User: The target is a DUF3173 domain-containing protein from Flavobacteriales.

Target sequence: MKKTNTYEPIDREIVKQMSIDIQAYLVENNLERVKTKDLMPFLIEKGYFPHDRKKGYPLRQILNDLERSEELSLLPQASPEKLEVEREKDKSKKISTYWYFNPVK

Starting minibinder: SVLERFERFLRYLRDEGARDRNWRYRIRRFVRIVERTLDRELADLFKREVELVLTDEGTEEPETDEEVVEDLISVLEDFIEELRRRARQQ

Predicted structure:
């Protein structure tokens, strides 16, 4: 039960296992401030996702769901950073969330 | 059949992709066909996945047209696999 596909919601127990694997990966490789797109190859290798789309979106989808349900503590390595950006298409402004992963202490 | 429609559209994306100046119109038209021919839940899911790939919402980095088409190919491949699975159950 390690893979996520677009037609099934993620199991919270899988997220807990993902957190353990991410922590080990970050610590073993001395990584910090890692973007979702850069975690995707590792997570695919571990079987959490069958493939990537939109440069890390499958992981960001989980993060957004966890944030919405107030369950981000299940994946404590993840930190959102909110920035206002201007869309080139119509010059409108929107808040964009950028996710960064750090090992927990 | 719906499966044949998906397979033809996948071939179109692989063969022409972003080189067809009308590719965005053609995927949106294809979504409307799917909405009329696939069960509602699966059609709604397909529509959501396509719209996600086509917009810049939730994006940290912009994608080229070629990258968007590759993501669309991935969406179609997933749905074709699901449609084949359902066909085997009959």
């Amino acid at each position: 039960m390690k893979k996520t596909n677009t037609y099934e919601p993620i199991d919270r127990e899988i997220v807990k296992q993902m957190s353990i694997d991410i922590q080990a990966y970050l610590v073993e490789n001395n990584l910090e401030r890692v973007k979702t797109k850069d975690l995707m190859p590792f997570l695919i290798e571990k079987g959490y996702f069958p493939h990537d789309r939109k440069k890390g979106y499958p992981l960001r989808q989980i993060l957004n769901d966890l944030e919405r349900s107030e369950e981000l503590s299940l994946l404590p390595q993840a930190s959102p950073e909110k920035l206002e950006v201007e869309r080139e298409k119509d010059k409108s402004k929107k808040i964009s969330t950028y996710w960064y992963f750090n090992p927990v202490k | 059949s719906v499966l044949e429609r998906f397979e033809r559209f996948l071939r179109y994306l692989r063969d022409e992709g972003a080189r067809d100046r009308n590719w965005r119109y053609r995927i949106r038209r294809f979504v409307r066909i799917v909405e009329r021919t696939l069960d509602r839940e699966l059609a709604d899911l397909f529509k959501r996945e396509v719209e996600l790939v086509l917009t810049d919402e939730g994006t940290e980095e912009p994608e080229t047209d070629e990258e968007v088409v590759e993501d669309l190919i991935s969406v179609l491949e997933d749905f074709i696999e699901e449609l084949r699975r359902r066909a085997r159950q009959q």

All structures and effects on binding here come from computational predictions, not measurements.

Is the binder variant with Arg5 to Glu, Arg48 to Glu, Leu52 to Phe and Glu67 to Asp predicted to strengthen or weaken binding?

Model: Predicted to strengthen it, so this becomes the baseline. Binder position 48, previously without a stable contact, now forms a salt bridge with target Lys3. Phe52 keeps leucine's contact with target Tyr57 and backbone hydrogen bond to Lys54, while its larger ring also lies against Thr4, Asn5 and Lys54. Asp67 retains the salt bridge to target Lys55, and binder position 5 stays off the interface. The new charge pair and broader packing plausibly help, though neither is tested alone.

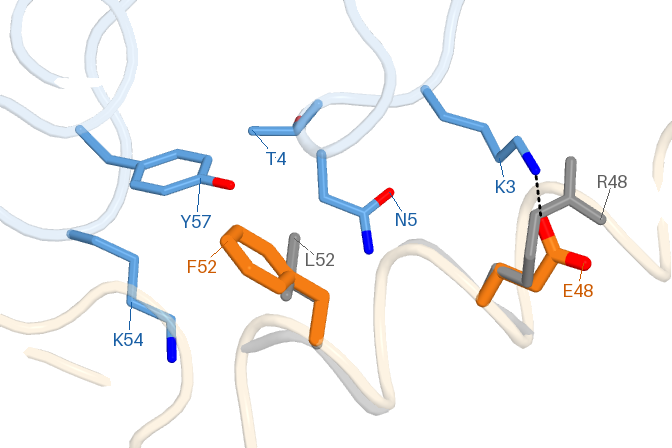
Leu52 to Phe and Arg48 to Glu, with the old binder overlaid on the new pose, old side chains gray, new ones orange, and target Lys3, Thr4, Asn5, Lys54 and Tyr57 blue. Here and below, any dashes link polar atoms that lie close in one sampled model; the text follows the consensus of the predictions, so the two can differ.

User: How do Asp78 to Arg and Phe79 to Arg change affinity?

Model: They are predicted to lower it sharply, so the baseline stays. Binder Asp78 hydrogen-bonds to target His51 and pairs with Arg53, whereas arginine puts a positive charge beside Arg53, probably causing repulsion. Replacing Phe79 also removes packing against target Met1.

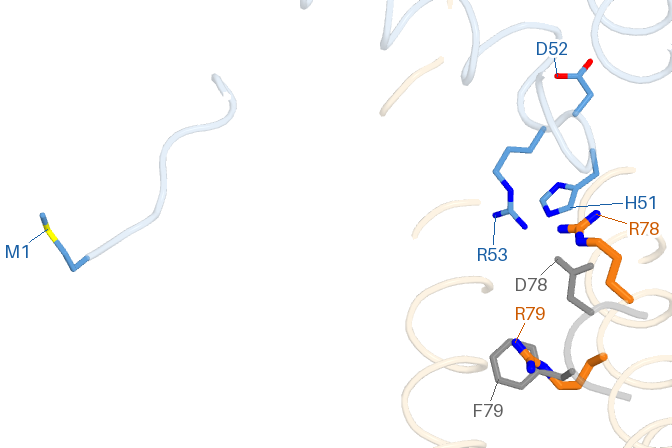
Asp78 to Arg and Phe79 to Arg, with target Met1, His51 and Arg53.

User: Ser74 to Ala and Asp78 to Glu: keep or toss, binding-wise?

Model: Either; predicted binding is about the same, and the baseline is unchanged. Ala74 loses serine's hydrogen bond to target Arg53. Glu78 rests against target His51 instead of hydrogen-bonding to it, but preserves the Arg53 salt bridge, which may be why the pair is tolerated.

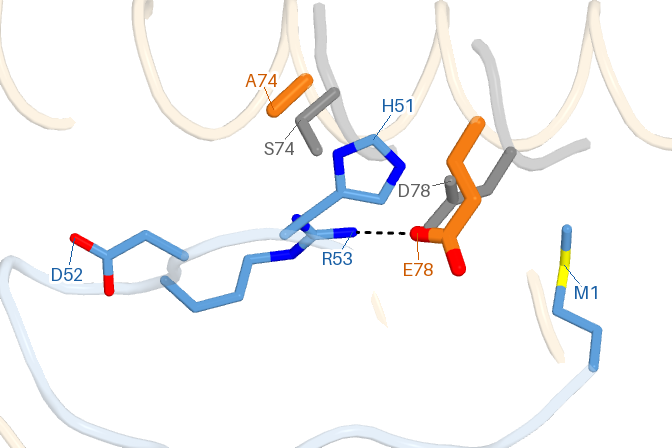
Asp78 to Glu and Ser74 to Ala, with target Met1, His51 and Arg53.

User: Do Glu49 to Asp and Asp71 to Ser push affinity up or down?

Model: Down, by prediction, so neither is kept. Binder Glu49 packs against target Lys3 and Thr4, hydrogen-bonds to Thr4 and pairs with Arg53. Aspartate retains only hydrogen bonding to Thr4, suggesting that reach matters as well as charge. Ser71 still bonds to the backbone of target Lys54 but stops packing against Arg53.

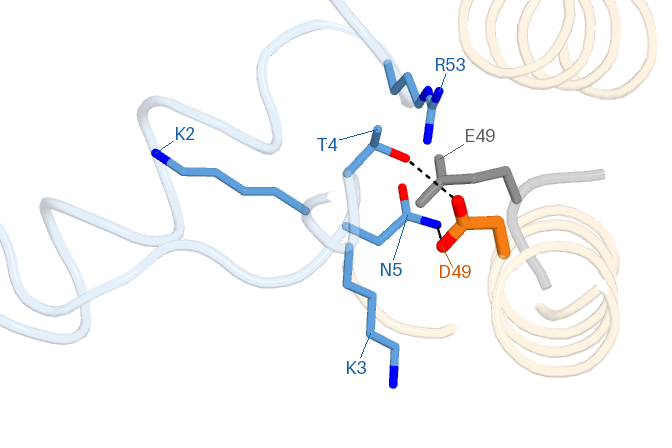
Glu49 to Asp, with target Lys3, Thr4 and Arg53.

User: Are Phe52 to Glu, Glu57 to Ala, Glu61 to Leu and Asp67 to Ala predicted to strengthen or weaken binding?

Model: Predicted to weaken it greatly, and the baseline stands. The variant cannot be placed reliably on the target, so its contacts are unknown. It removes the binder's Phe52 ring and the acids that pair with target Lys35, Lys37 and Lys55, any of which could matter.

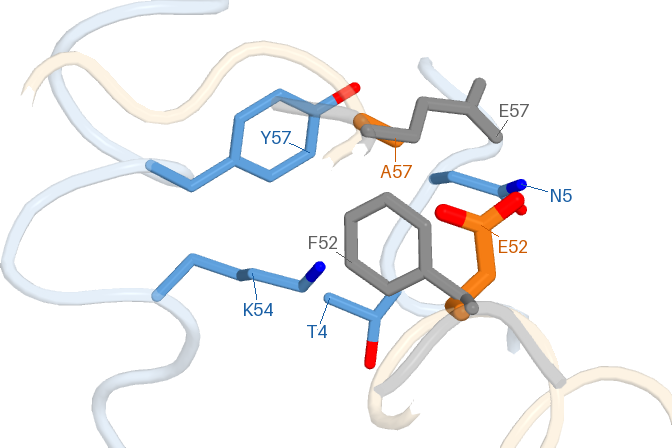
Phe52 to Glu and Glu57 to Ala, overlaid on the earlier pose, with target Thr4, Asn5, Lys54 and Tyr57.

User: How do Glu49 to Met and Glu61 to Trp change affinity?

Model: They lower predicted affinity and are dropped. Met49 only grazes target Arg53, losing the salt bridge there and the hydrogen bonds to Thr4. Trp61 gives up salt bridges with target Lys35 and Lys37 to lie against Tyr98. The nonpolar contact apparently cannot make up for the lost polar ones.

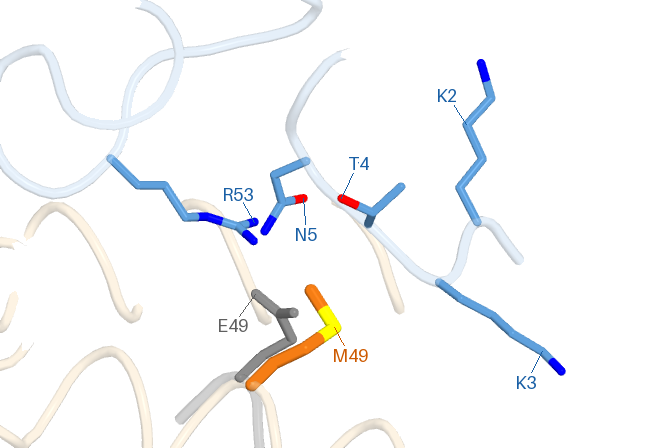
Glu49 to Met, with target Lys3, Thr4 and Arg53.

User: Phe52 to Asn, Thr59 to Val, Glu63 to Ser and Val75 to Phe: keep or toss?

Model: Toss; predicted binding is far worse. Asn52 hydrogen-bonds to target Tyr57 but loses the ring's contacts with Thr4, Asn5 and Lys54. Val59 packs against target Lys55 instead of Lys54, Ser63 hydrogen-bonds to target Lys54, and Phe75 still meets target Arg53. The pose shifts and binder Glu48 parts from target Lys3, possibly because the ring helped seat that helix.

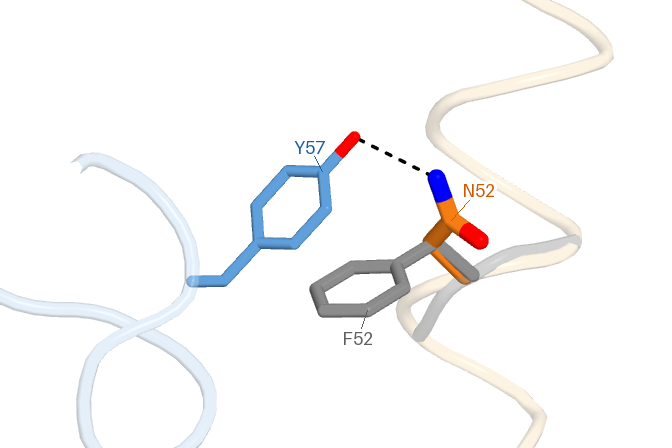
Phe52 to Asn, with target Tyr57 and the old binder overlaid on the new pose.

User: In your opinion, do Glu57 to Asp and Glu60 to Pro move affinity up or down?

Model: Far down in the predictions, so the baseline holds. Asp57 loses the backbone hydrogen bond to target Lys54. Pro60 still touches target Tyr98 but no longer Arg60, which also loses its bond to the backbone of binder Gly58. Proline's restricted backbone may distort this binder loop, although the trial does not separate the substitutions.

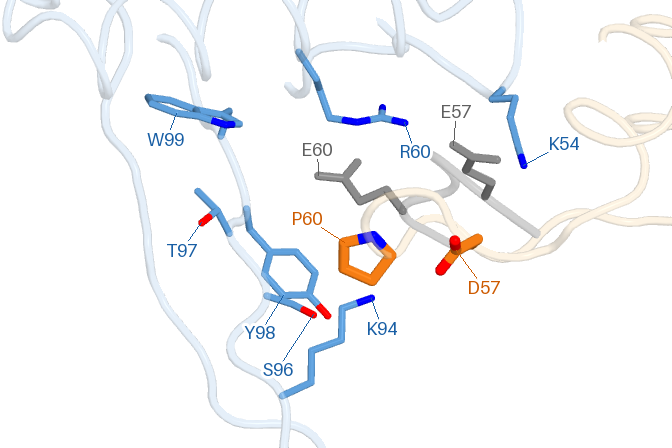
Glu60 to Pro and Glu57 to Asp, with target Lys54, Arg60, Lys94 and Tyr98.

User: Should Asp15 to Glu, Leu38 to Ala, Leu76 to Arg and Asp78 to Leu strengthen or weaken binding?

Model: They are predicted to weaken it and are not kept. Leu78 lies against target Arg53 but cannot supply aspartate's salt bridge or its hydrogen bond to target His51. Binder positions 15, 38 and 76 make no lasting target contact before or after, so any effect from them is presumably indirect.

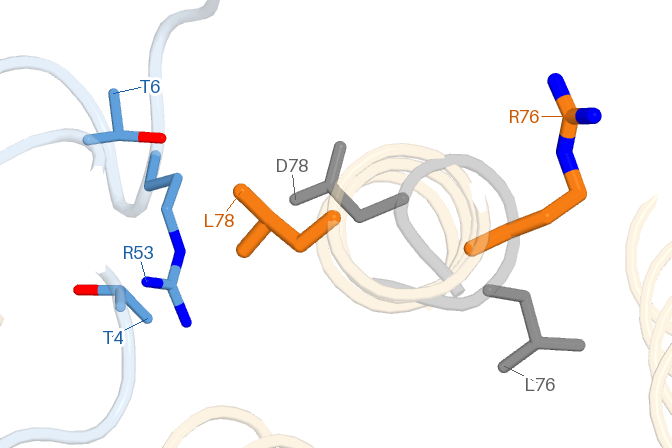
Asp78 to Leu and Leu76 to Arg, with target Thr4, Thr6 and Arg53 and the old binder overlaid on the new pose.

User: What do Phe52 to Leu and Asp67 to Asn do to affinity?

Model: They are expected to lower it, leaving the baseline in place. Leu52 contacts target Arg53, Lys54 and Tyr57 but misses Thr4 and Asn5. Neutral Asn67 loses the salt bridge and only brushes target Lys55. Either loss could explain the decline.

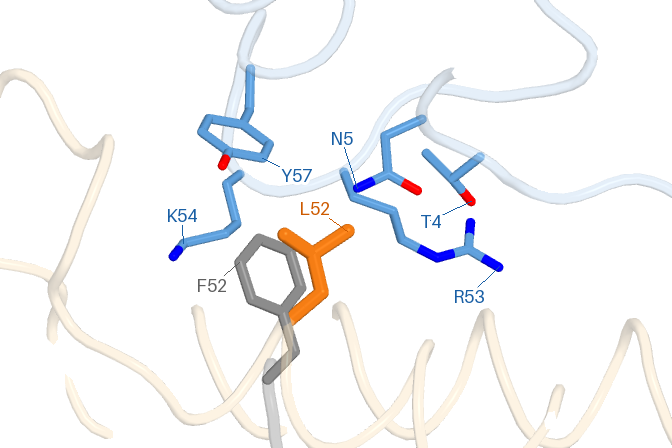
Phe52 to Leu, with target Thr4, Asn5, Arg53, Lys54 and Tyr57.

User: Phe52 to Gln and Thr55 to Tyr: keep or toss?

Model: Toss; computed binding worsens greatly. Gln52 keeps its backbone bond to target Lys54 but packs only against Tyr57, and binder Leu45 and Glu48 lose target Lys3. Tyr55 makes the same backbone bond to target Lys54 as threonine, so the missing Phe52 ring seems the likelier cause.

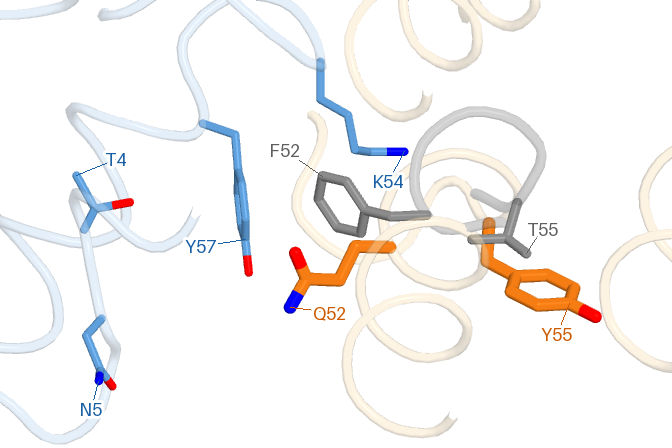
Phe52 to Gln and Thr55 to Tyr, with target Thr4, Asn5, Lys54 and Tyr57.

User: Do Leu42 to Met, Glu48 to Arg, Glu49 to Arg and Glu63 to Leu push affinity up or down?

Model: Steeply down, as modelled, so all are discarded. The binder docks differently. Its Arg48 sits by the like-charged target Arg68, its Arg49 pairs with target Asp65, and its Met42 and Leu63 touch target Tyr7 and Lys54, respectively. Reversing the charges that paired with target Lys3 and Arg53 probably disfavors the earlier pose.

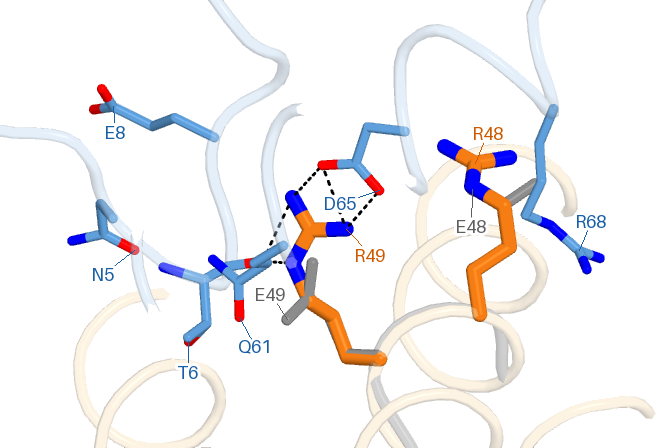
Glu49 to Arg and Glu48 to Arg, with target Thr6, Asp65 and Arg68 and the old binder overlaid on the new pose.

User: Are Leu45 to Met and Phe52 to Leu predicted to strengthen or weaken binding?

Model: Predicted to weaken it, so the baseline remains. Met45 loses leucine's packing against target Met1 and Lys3, while Leu52 again misses target Thr4 and Asn5. Binder Glu48 and Glu49 also lose contacts nearby, suggesting a looser fit along the target's N-terminal segment.

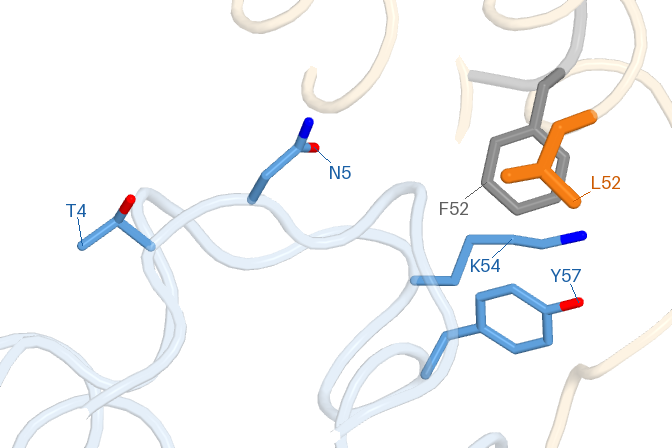
Phe52 to Leu, with target Thr4, Asn5, Lys54 and Tyr57.

User: How do Thr59 to Ala and Asp78 to Glu change affinity?

Model: They raise predicted affinity, and both join the baseline. The longer Glu78 keeps the bonds to target His51 and Arg53 and also reaches Met1. Ala59 only skims target Lys54, where threonine packed, and binder Glu63 gains a salt bridge to that lysine. Salt bridges to target Arg60 and Lys37 are lost. Since Asp78 to Glu was neutral alongside Ser74 to Ala, the gain may depend on Ala59 or on retaining Ser74.

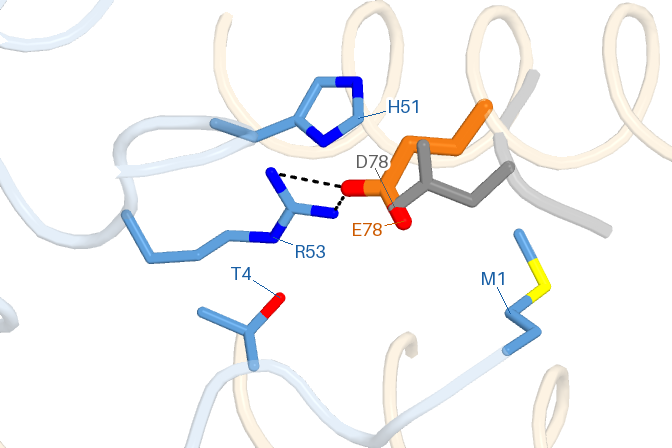
Asp78 to Glu, with target Met1, Thr4, His51 and Arg53.

User: Leu42 to Arg, Glu48 to Ile, Glu61 to Tyr and Glu78 to Lys: keep or toss?

Model: Toss; predicted binding worsens. Ile48 loses target Lys3, Tyr61 exchanges target Lys35 for packing against Tyr98, and Lys78 hardly reaches target His51 and Arg53. Arg42 loses a marginal contact with target Met1. Each replaced glutamate costs a salt bridge, a likely penalty on this basic surface.

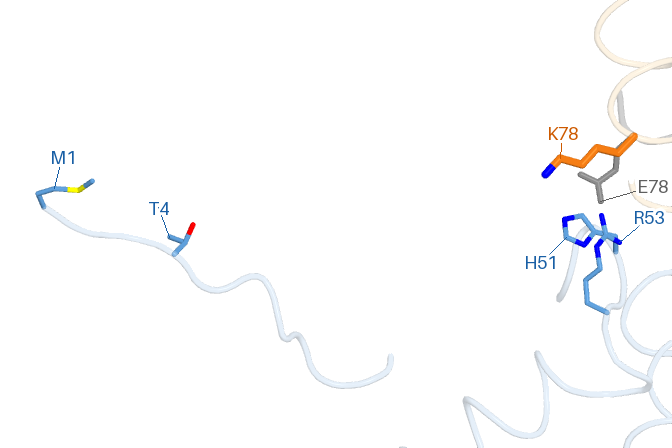
Glu78 to Lys, with target Met1, Thr4, His51 and Arg53.

User: Do Thr55 to Ser and Ala87 to Leu send affinity up or down?

Model: Up, by prediction, so both enter the baseline. Ser55 keeps threonine's backbone bond to target Lys54, and binder position 87 stays off the interface. Binder Glu63 adds packing against target Lys54, but the contacts do not clearly explain the gain.

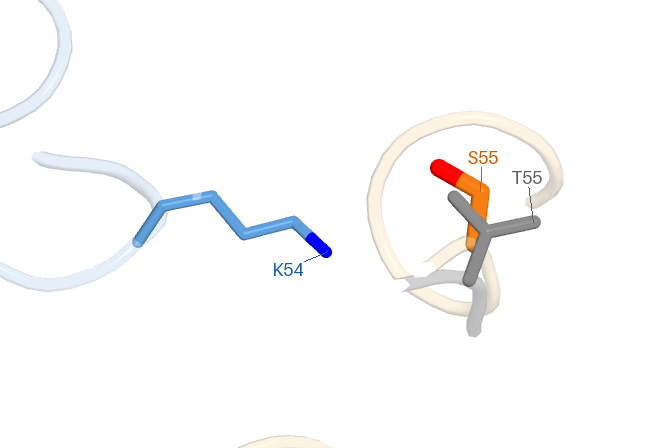
Thr55 to Ser, with target Lys54.

User: Which design is best overall, and what does this target want from a binder?

Model: The best is the current baseline: SVLEEFERFLRYLRDEGARDRNWRYRIRRFVRIVERTLDRELADLFKEEVEFVLSDEGAEEPETDEDVVEDLISVLEEFIEELRRRLRQQ

It is predicted to bind far better than the start and carries Arg5 to Glu, Arg48 to Glu, Leu52 to Phe, Thr55 to Ser, Thr59 to Ala, Glu67 to Asp, Asp78 to Glu and Ala87 to Leu.

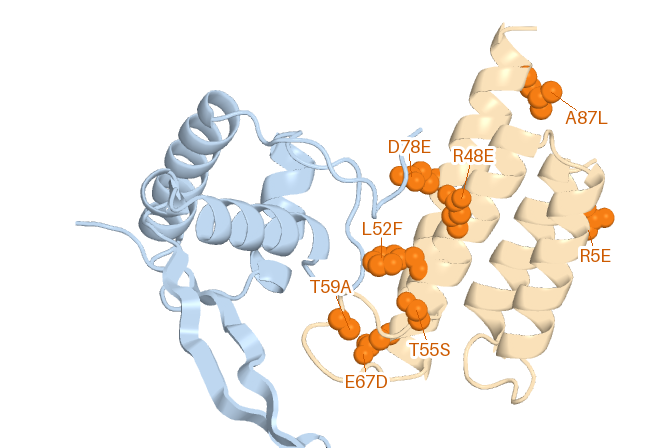
The final complex, with the target pale blue, the binder pale orange and side chains that differ from the start as orange spheres.

The predictions favor an acidic binder face around an aromatic anchor, though each position's role is inferred from grouped substitutions. On the binder's third helix, they favor Phe52 spanning target Thr4, Asn5, Arg53, Lys54 and Tyr57. They also favor Leu45 and Glu48 against target Lys3, and the full reach of Glu49 toward target Thr4 and Arg53.

On the fourth helix, they favor an acid at 67 for target Lys55, Asp71 for the backbone of target Lys54, and aspartate or glutamate at 78 for target His51 and Arg53. The connecting loop contributes backbone hydrogen bonds to target Lys54 and Arg60, while its Glu60 and Glu63 pair with target Lys35 and Lys54.

The predictions argue against positive or nonpolar side chains at binder positions 48, 49 and 78, a shorter acid at 49, smaller or polar residues at 52, removing the charge at 61 or 67, and proline at 60.